# Designing a minibinder for a Bacteroidota alpha/beta fold hydrolase

The binder covers a largely hydrophobic surface of this hydrolase: an exposed strand edge, the helix beside it and a nearby aromatic loop. All structures and binding outcomes here are computational predictions, not measurements.

Target sequence: MKEYLFQLPDPFPLENGEVLAGAHVAYRTWGQLNAARDNVVWVCHALTANADVLDWWPGLFGEGYFFDPADWFIVCANILGSCYGSTCPLDVDPATGLGRFQDFPLLTIRDLVAAHDALRQELGLRYVHTLIGGSLGGQQALEWAVSQPKAFGHLVVIATSACCPPREPPMSVCT

Starting binder, 65 residues: FDDRFDRFEKLGSLVIDLDDDDDLAVLDPLYDALDDGDDNGIDLLVIRFDDDNRAHATMYRKKPR

The binder's second strand pairs with the target backbone from G153 to A159, while its helix lies along target S135 to V146. Its N-terminal loop reaches target F66 and F67. Below, residues belong to the binder unless marked as the target's.

## Trial 1: F8Y, P29R, N53V, K62R

N53 grazes target P149, while F8, P29 and K62 make no lasting contact. Swap in these changes and the design ends up a stronger predicted binder, becoming the running best.

Y8 brushes target I158, the other new residues make no lasting contact, and L27 leaves target V146. The unchanged D52 gains a salt bridge to target K150, which may explain the improvement, though no single change can be credited.

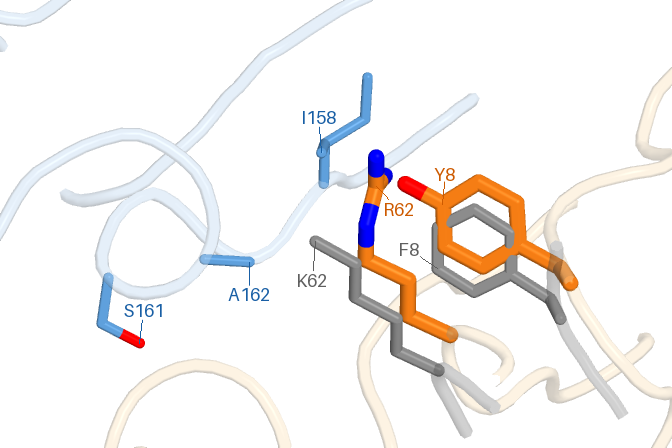
F8Y and K62R with target I158, S161 and A162, showing old side chains in gray, new ones in orange and target residues in blue. These views use one predicted model apiece and draw its polar contacts as dashes; a bond that most other predictions lack is treated as absent in the text.

## Trial 2: R4A, Y31H, L34A, L45I

R4 rests on target F66. Y31 hydrogen-bonds to the target's S135 backbone and lies against G138, Q139, L142 and V157. L34 covers target V157 and A159, and L45 pairs with V157. Think of this set as a predicted downgrade to binding.

A4 and I45 keep their contacts. H31 bonds to the target's Q139 backbone instead, and both H31 and A34 lose target V157. Uncovering that hydrophobic side chain is a plausible cost.

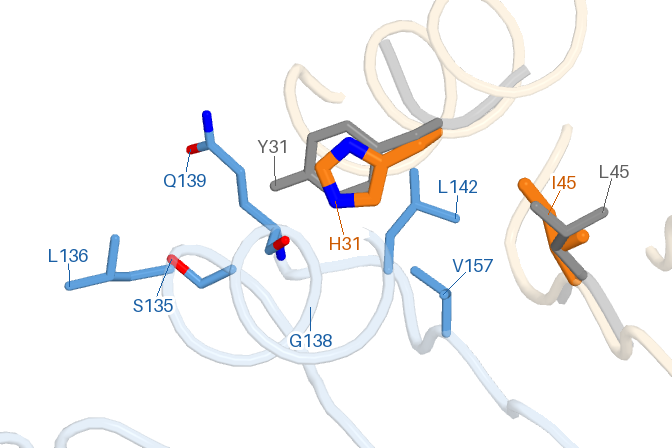
Y31H and L45I with target S135, Q139, L142 and V157.

## Trial 3: R4Y, Y8F, L34Y, L45I

R4 meets target F66, Y8 skims I158, L34 covers V157 and A159, and L45 pairs with V157. The binding call is sharply weakened relative to the running best, as modelled.

F8 loses its contact, but Y4 adds target L60, and Y34 hydrogen-bonds to the target backbone at I158 and A159. These contacts do not explain the drop, although tyrosine may be too bulky at 34.

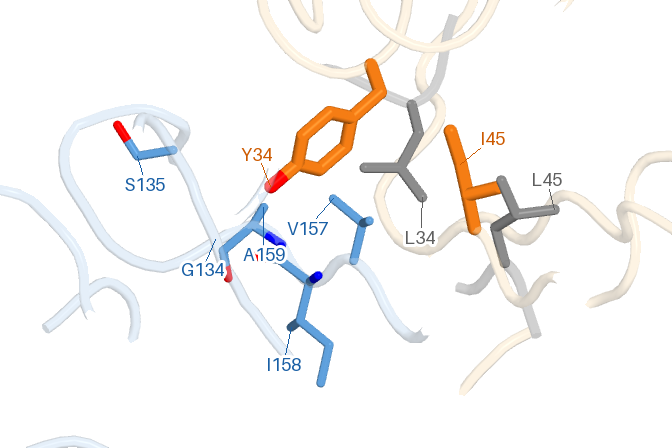
L34Y and L45I with target S135, V157, I158 and A159.

## Trial 4: D28Y, Y31H, I47V

D28 grazes target L142, Y31 lies between the target's helix and strand, and I47 pairs with and leans on target L155. The model suggests these changes leave complex formation about the same, and they are not kept.

Y28 rests on target L142 and hydrogen-bonds to E143, while V47 preserves the strand contacts. H31 retains target V157 this time, so histidine seems tolerable in this setting.

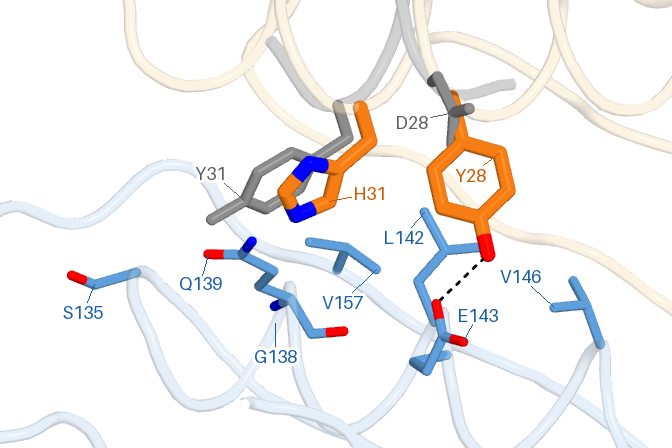
Y31H and D28Y with target Q139, L142, E143 and V157.

## Trial 5: F5L, L34I, L44A, I47V

F5 touches target F66, L34 covers V157 and A159, L44 meets I158, and I47 sits on L155. With these swaps, the design is expected to bind much like the running best, which stays.

L5 only brushes target L60, but the other three keep their partners. Isoleucine apparently serves at 34, and 44 seems to need little bulk.

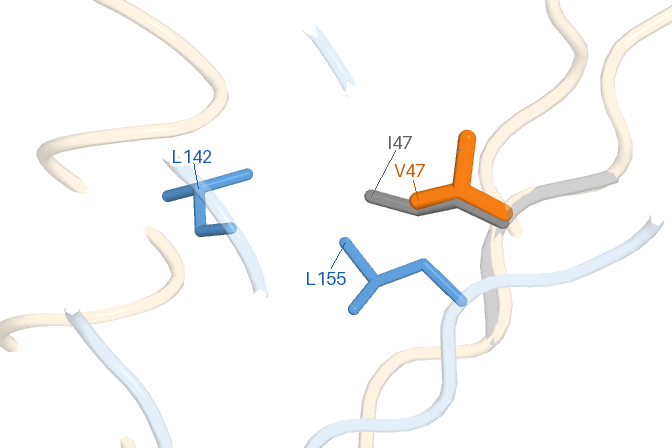
I47V with target L142 and L155.

## Trial 6: F1L, G37N, F49Y

F1 lies on target H154 and V156, and G37 has no lasting contact. F49 nestles among target A145, P149, F152, H154 and L155 and pairs with G153. The set amounts to a large downgrade in predicted binding.

No reliable complex emerges, so the new contacts are unknown. Tyrosine's hydroxyl may suit the nonpolar pocket poorly, but losing the F1 ring could also matter.

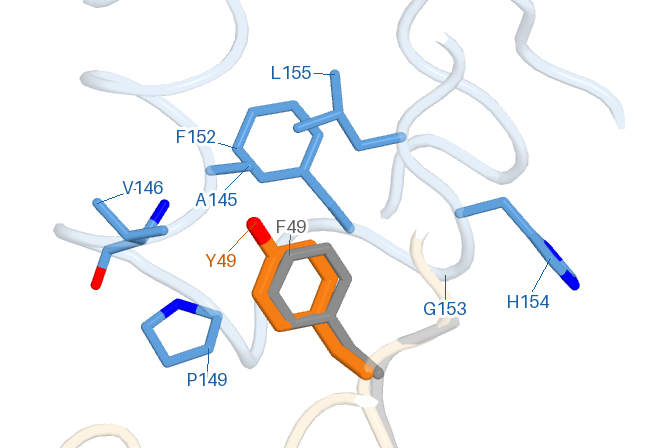
F49Y laid onto the earlier design's pose, with target A145, P149, F152 and L155.

## Trial 7: R4A, D35M, I47V

R4 rests on target F66, D35 skims S135, and I47 sits on L155. Computed binding improves, and these changes enter the running best.

M35 settles against target S135 and L136, A4 and V47 keep their partners, and F5 gains target V156. Replacing a charge with a flexible nonpolar chain beside a target leucine is the likeliest benefit, though it is not tested alone.

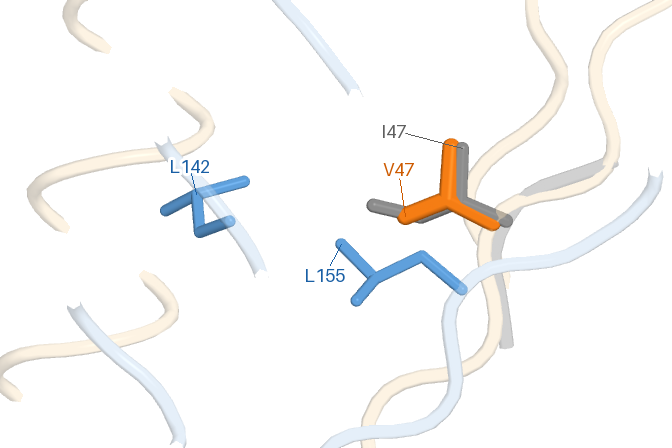
I47V with target L142 and L155.

## Trial 8: D3N, L27F, L45A, F49Y

D3 grazes target F66, L27 meets L142, L45 pairs with V157, and F49 fills the pocket by A145 and P149. In the model, these changes strongly disfavor complex formation.

F27 adds target V146, and N3 and A45 keep their contacts, but Y49 retains only target G153. F1, L18 and L24 also lose contacts. The vacated pocket again suggests a poor fit for the hydroxyl.

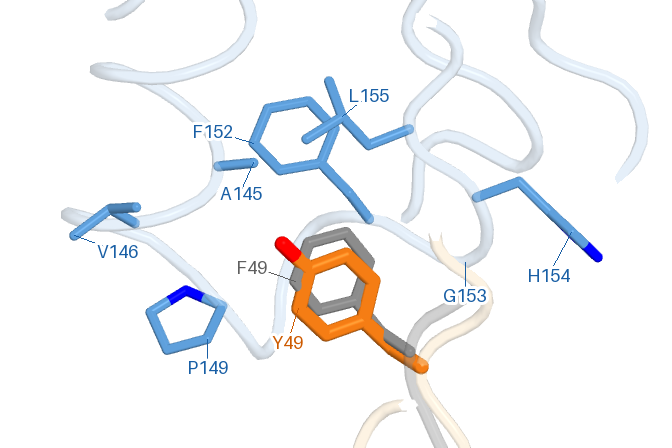
F49Y with target A145, P149, G153 and L155.

## Trial 9: A4Q, M35L, L45F, D51N

A4 touches target F66, M35 covers S135 and L136, L45 pairs with V157, and D51 skims P149. Make these swaps and predicted binding ends up level with the running best, which stands.

Q4 adds target L60 and F45 leans on V157, while L35 loses target L136 and F5 loses V156. Small gains and losses may cancel.

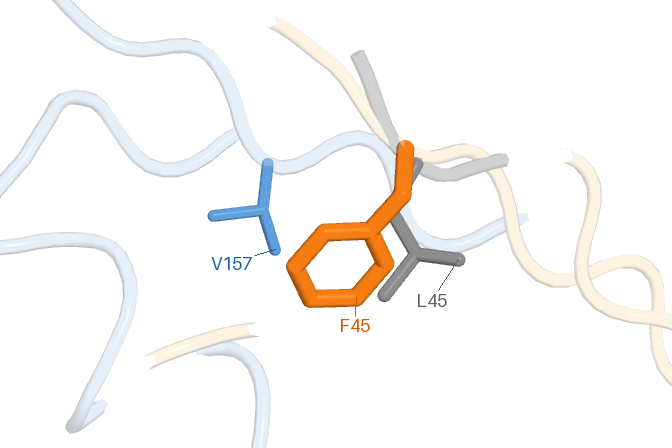
L45F with target V157.

## Trial 10: F1H, R7H, Y31E, L44Q

F1 lies among target F66, F67, H129, T130 and H154, and R7 grazes P58. Y31 bridges the target's helix and V157, and L44 meets I158. Think of these changes as a severe downgrade to modelled binding.

H1 loses all lasting contact, H7 brushes target P169, E31 gives up V157, and Q44 shifts to V156. Making three hydrophobic contact residues more polar probably costs too much burial.

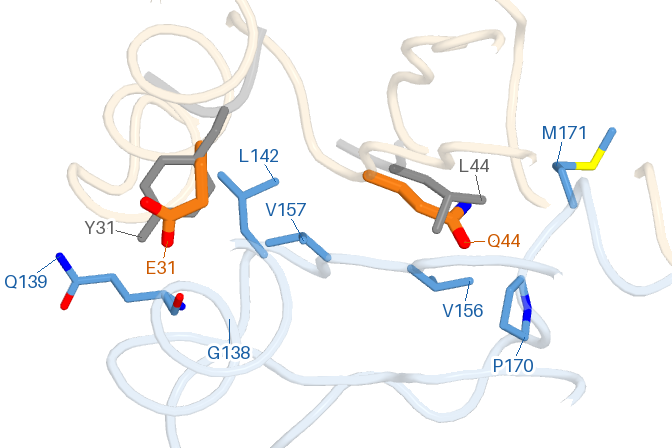
Y31E and L44Q with target Q139, L142, V156 and V157.

## Trial 11: Y31H, L34A, M35E

These helix residues together cover target S135, L136, G138, Q139, V157 and A159. The predicted binding call is weakened relative to the running best.

H31 stays well engaged, but A34 and E35 make only glancing contacts. Since H31 is tolerated in trial 4, the thinner nonpolar cover from 34 and 35 is the likelier cause.

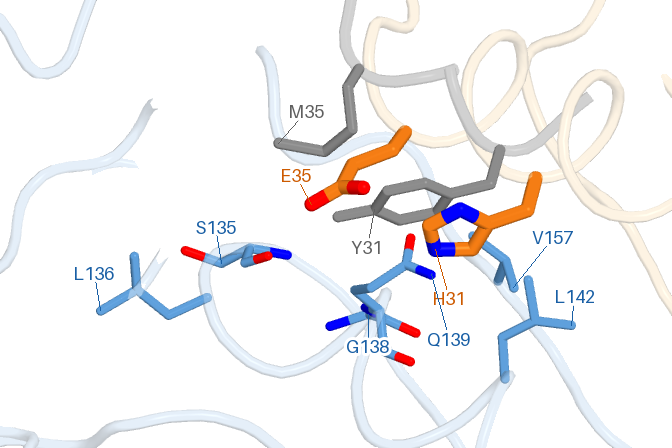
Y31H and M35E with target S135, L136, Q139 and V157.

## Trial 12: F49L, V53N, A57V

F49 occupies its pocket, while V53 and A57 have no lasting target contact. The changes are expected to leave complex formation essentially unaffected and are not carried forward.

L49 touches target P149 and F152 and keeps the backbone bond to G153, and N53 brushes P149. Although L24, V46 and D52 lose some contact, leucine appears to be an adequate nonpolar substitute here.

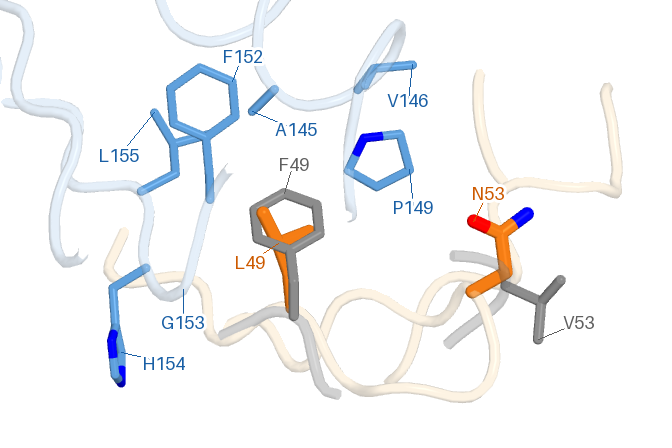
F49L and V53N with target A145, P149, F152 and G153.

## Trial 13: D28Y, L34A, F49L

D28 skims target L142, L34 covers V157 and A159, and F49 holds the pocket. Swap in this trio and the result is a weaker predicted binder.

Y28 again bonds to target E143, L49 keeps only F152 and the G153 pairing, and A34 just reaches A159. D28Y and F49L have each appeared in a neutral trial, which casts suspicion on L34A.

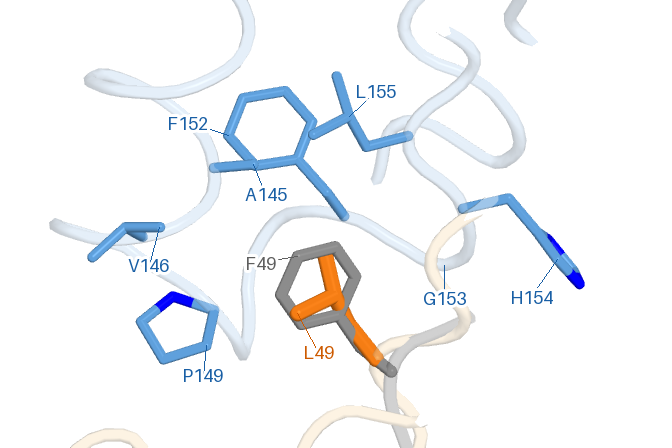
F49L with target P149, F152 and G153.

## Trial 14: A4E, L44F, D51Y

A4 touches target F66, L44 meets I158, and D51 grazes P149. The model treats the set as a major downgrade to binding.

E4 and F44 keep their partners, and Y51 brushes target K150. D52 loses its salt bridge to that lysine, and F5 loses target V156. Larger rings may disturb the seating of the strand.

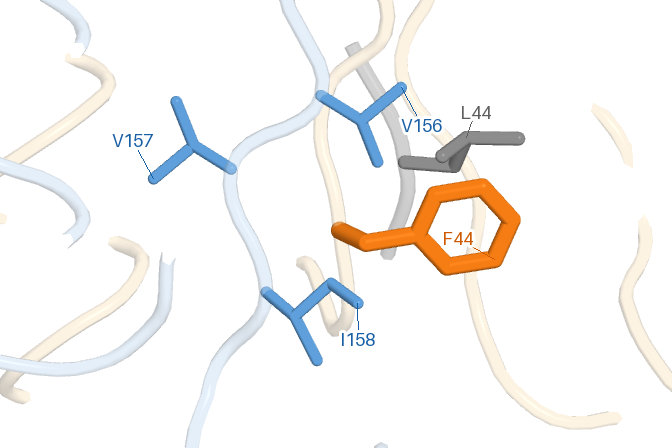
L44F with target V156, V157 and I158.

## Trial 15: I42Y, L44Y, F49N

I42 skims target A159, L44 meets I158, and F49 fills the pocket. Computed binding is greatly weakened relative to the running best.

The model finds no dependable placement for the binder. A polar amide in the nonpolar pocket and added bulk along the strand are both plausible causes.

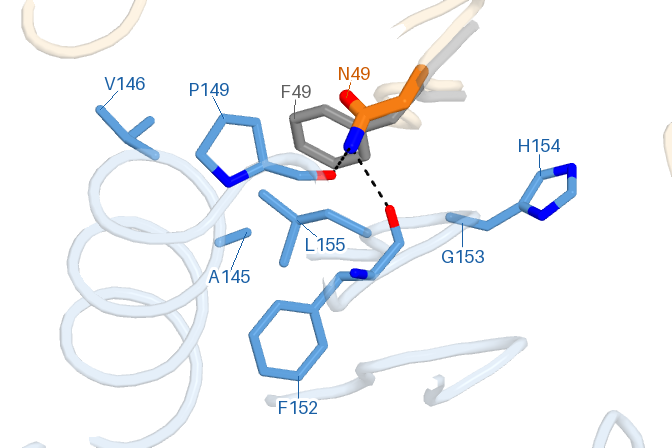
F49N with target A145, P149, F152 and L155.

## Trial 16: Y8K, L44F, F49L

Y8 and L44 both touch target I158, the former lightly, and F49 sits in its pocket. These changes are predicted to disfavor complex formation heavily.

K8 loses contact, F44 stays on target I158, L49 keeps only F152 and G153, and F1 loses target H129. An aromatic ring at 44 again accompanies a large drop, suggesting crowding that the contacts do not reveal.

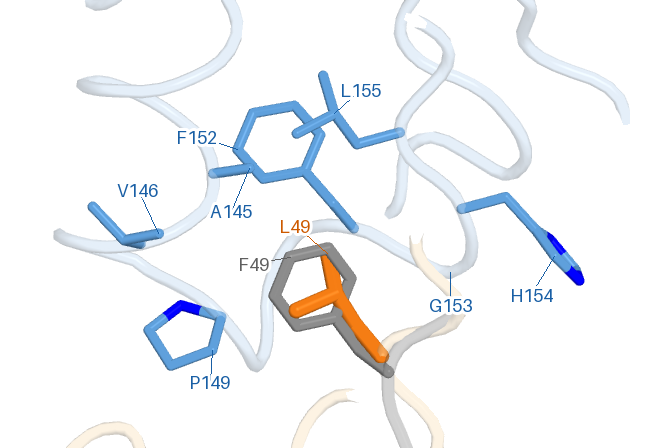
F49L with target A145, P149, F152 and G153.

## Trial 17: L34A, N40P, V47I, D52Q

L34 covers target V157 and A159, N40 has no lasting contact, V47 sits on target L155, and D52 forms the salt bridge to K150. With these swaps, the design ends up a far weaker predicted binder.

A34 loses target V157, I47 keeps L155, and Q52 touches K150 without the charge pairing. The two losses may add up, and P40 could also strain its loop.

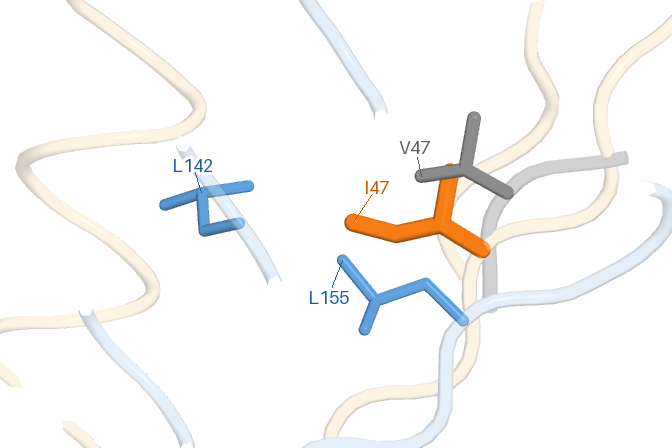
V47I with target L142 and L155.

## What this target wants from a binder

The best design comes from trial 7. It carries R4A, F8Y, P29R, D35M, I47V, N53V and K62R, and is predicted to bind better than the start, with a confidently modelled interface.

Final sequence: FDDAFDRYEKLGSLVIDLDDDDDLAVLDRLYDALMDGDDNGIDLLVVRFDDDVRAHATMYRRKPR

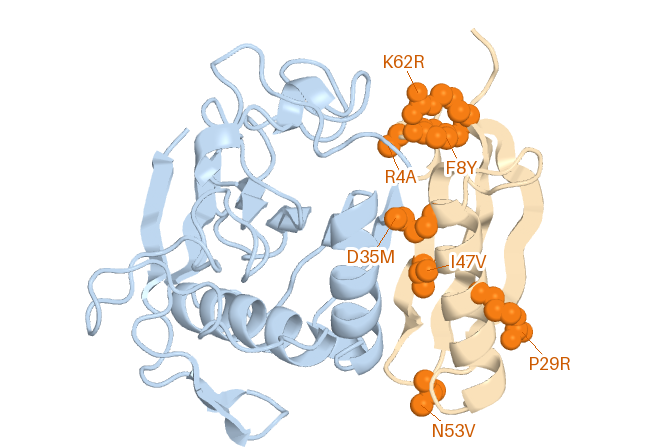
The final complex, with the target in pale blue, the binder in pale orange and side chains that differ from the start as orange spheres.

Every trial combines changes, so preferences at single positions are inferences. The predictions favor a binder strand that pairs through 43, 45, 47 and 49 with target A159, V157, L155 and G153, flanked by nonpolar contacts. They favor phenylalanine at 1 by the target's aromatic loop, and phenylalanine at 49 in the pocket by target A145 and P149, where leucine is sometimes tolerated.

On the helix, they favor tyrosine or perhaps histidine at 31, leucine or isoleucine at 34 over target V157, and methionine or leucine at 35 near target S135. Leucine or alanine suits 44, valine suits 47, and aspartate at 52 complements target K150.

The predictions argue against replacing F1, putting tyrosine or asparagine at 49, using alanine or tyrosine at 34, introducing glutamate at 31 or 35, or placing an aromatic ring or glutamine at 44.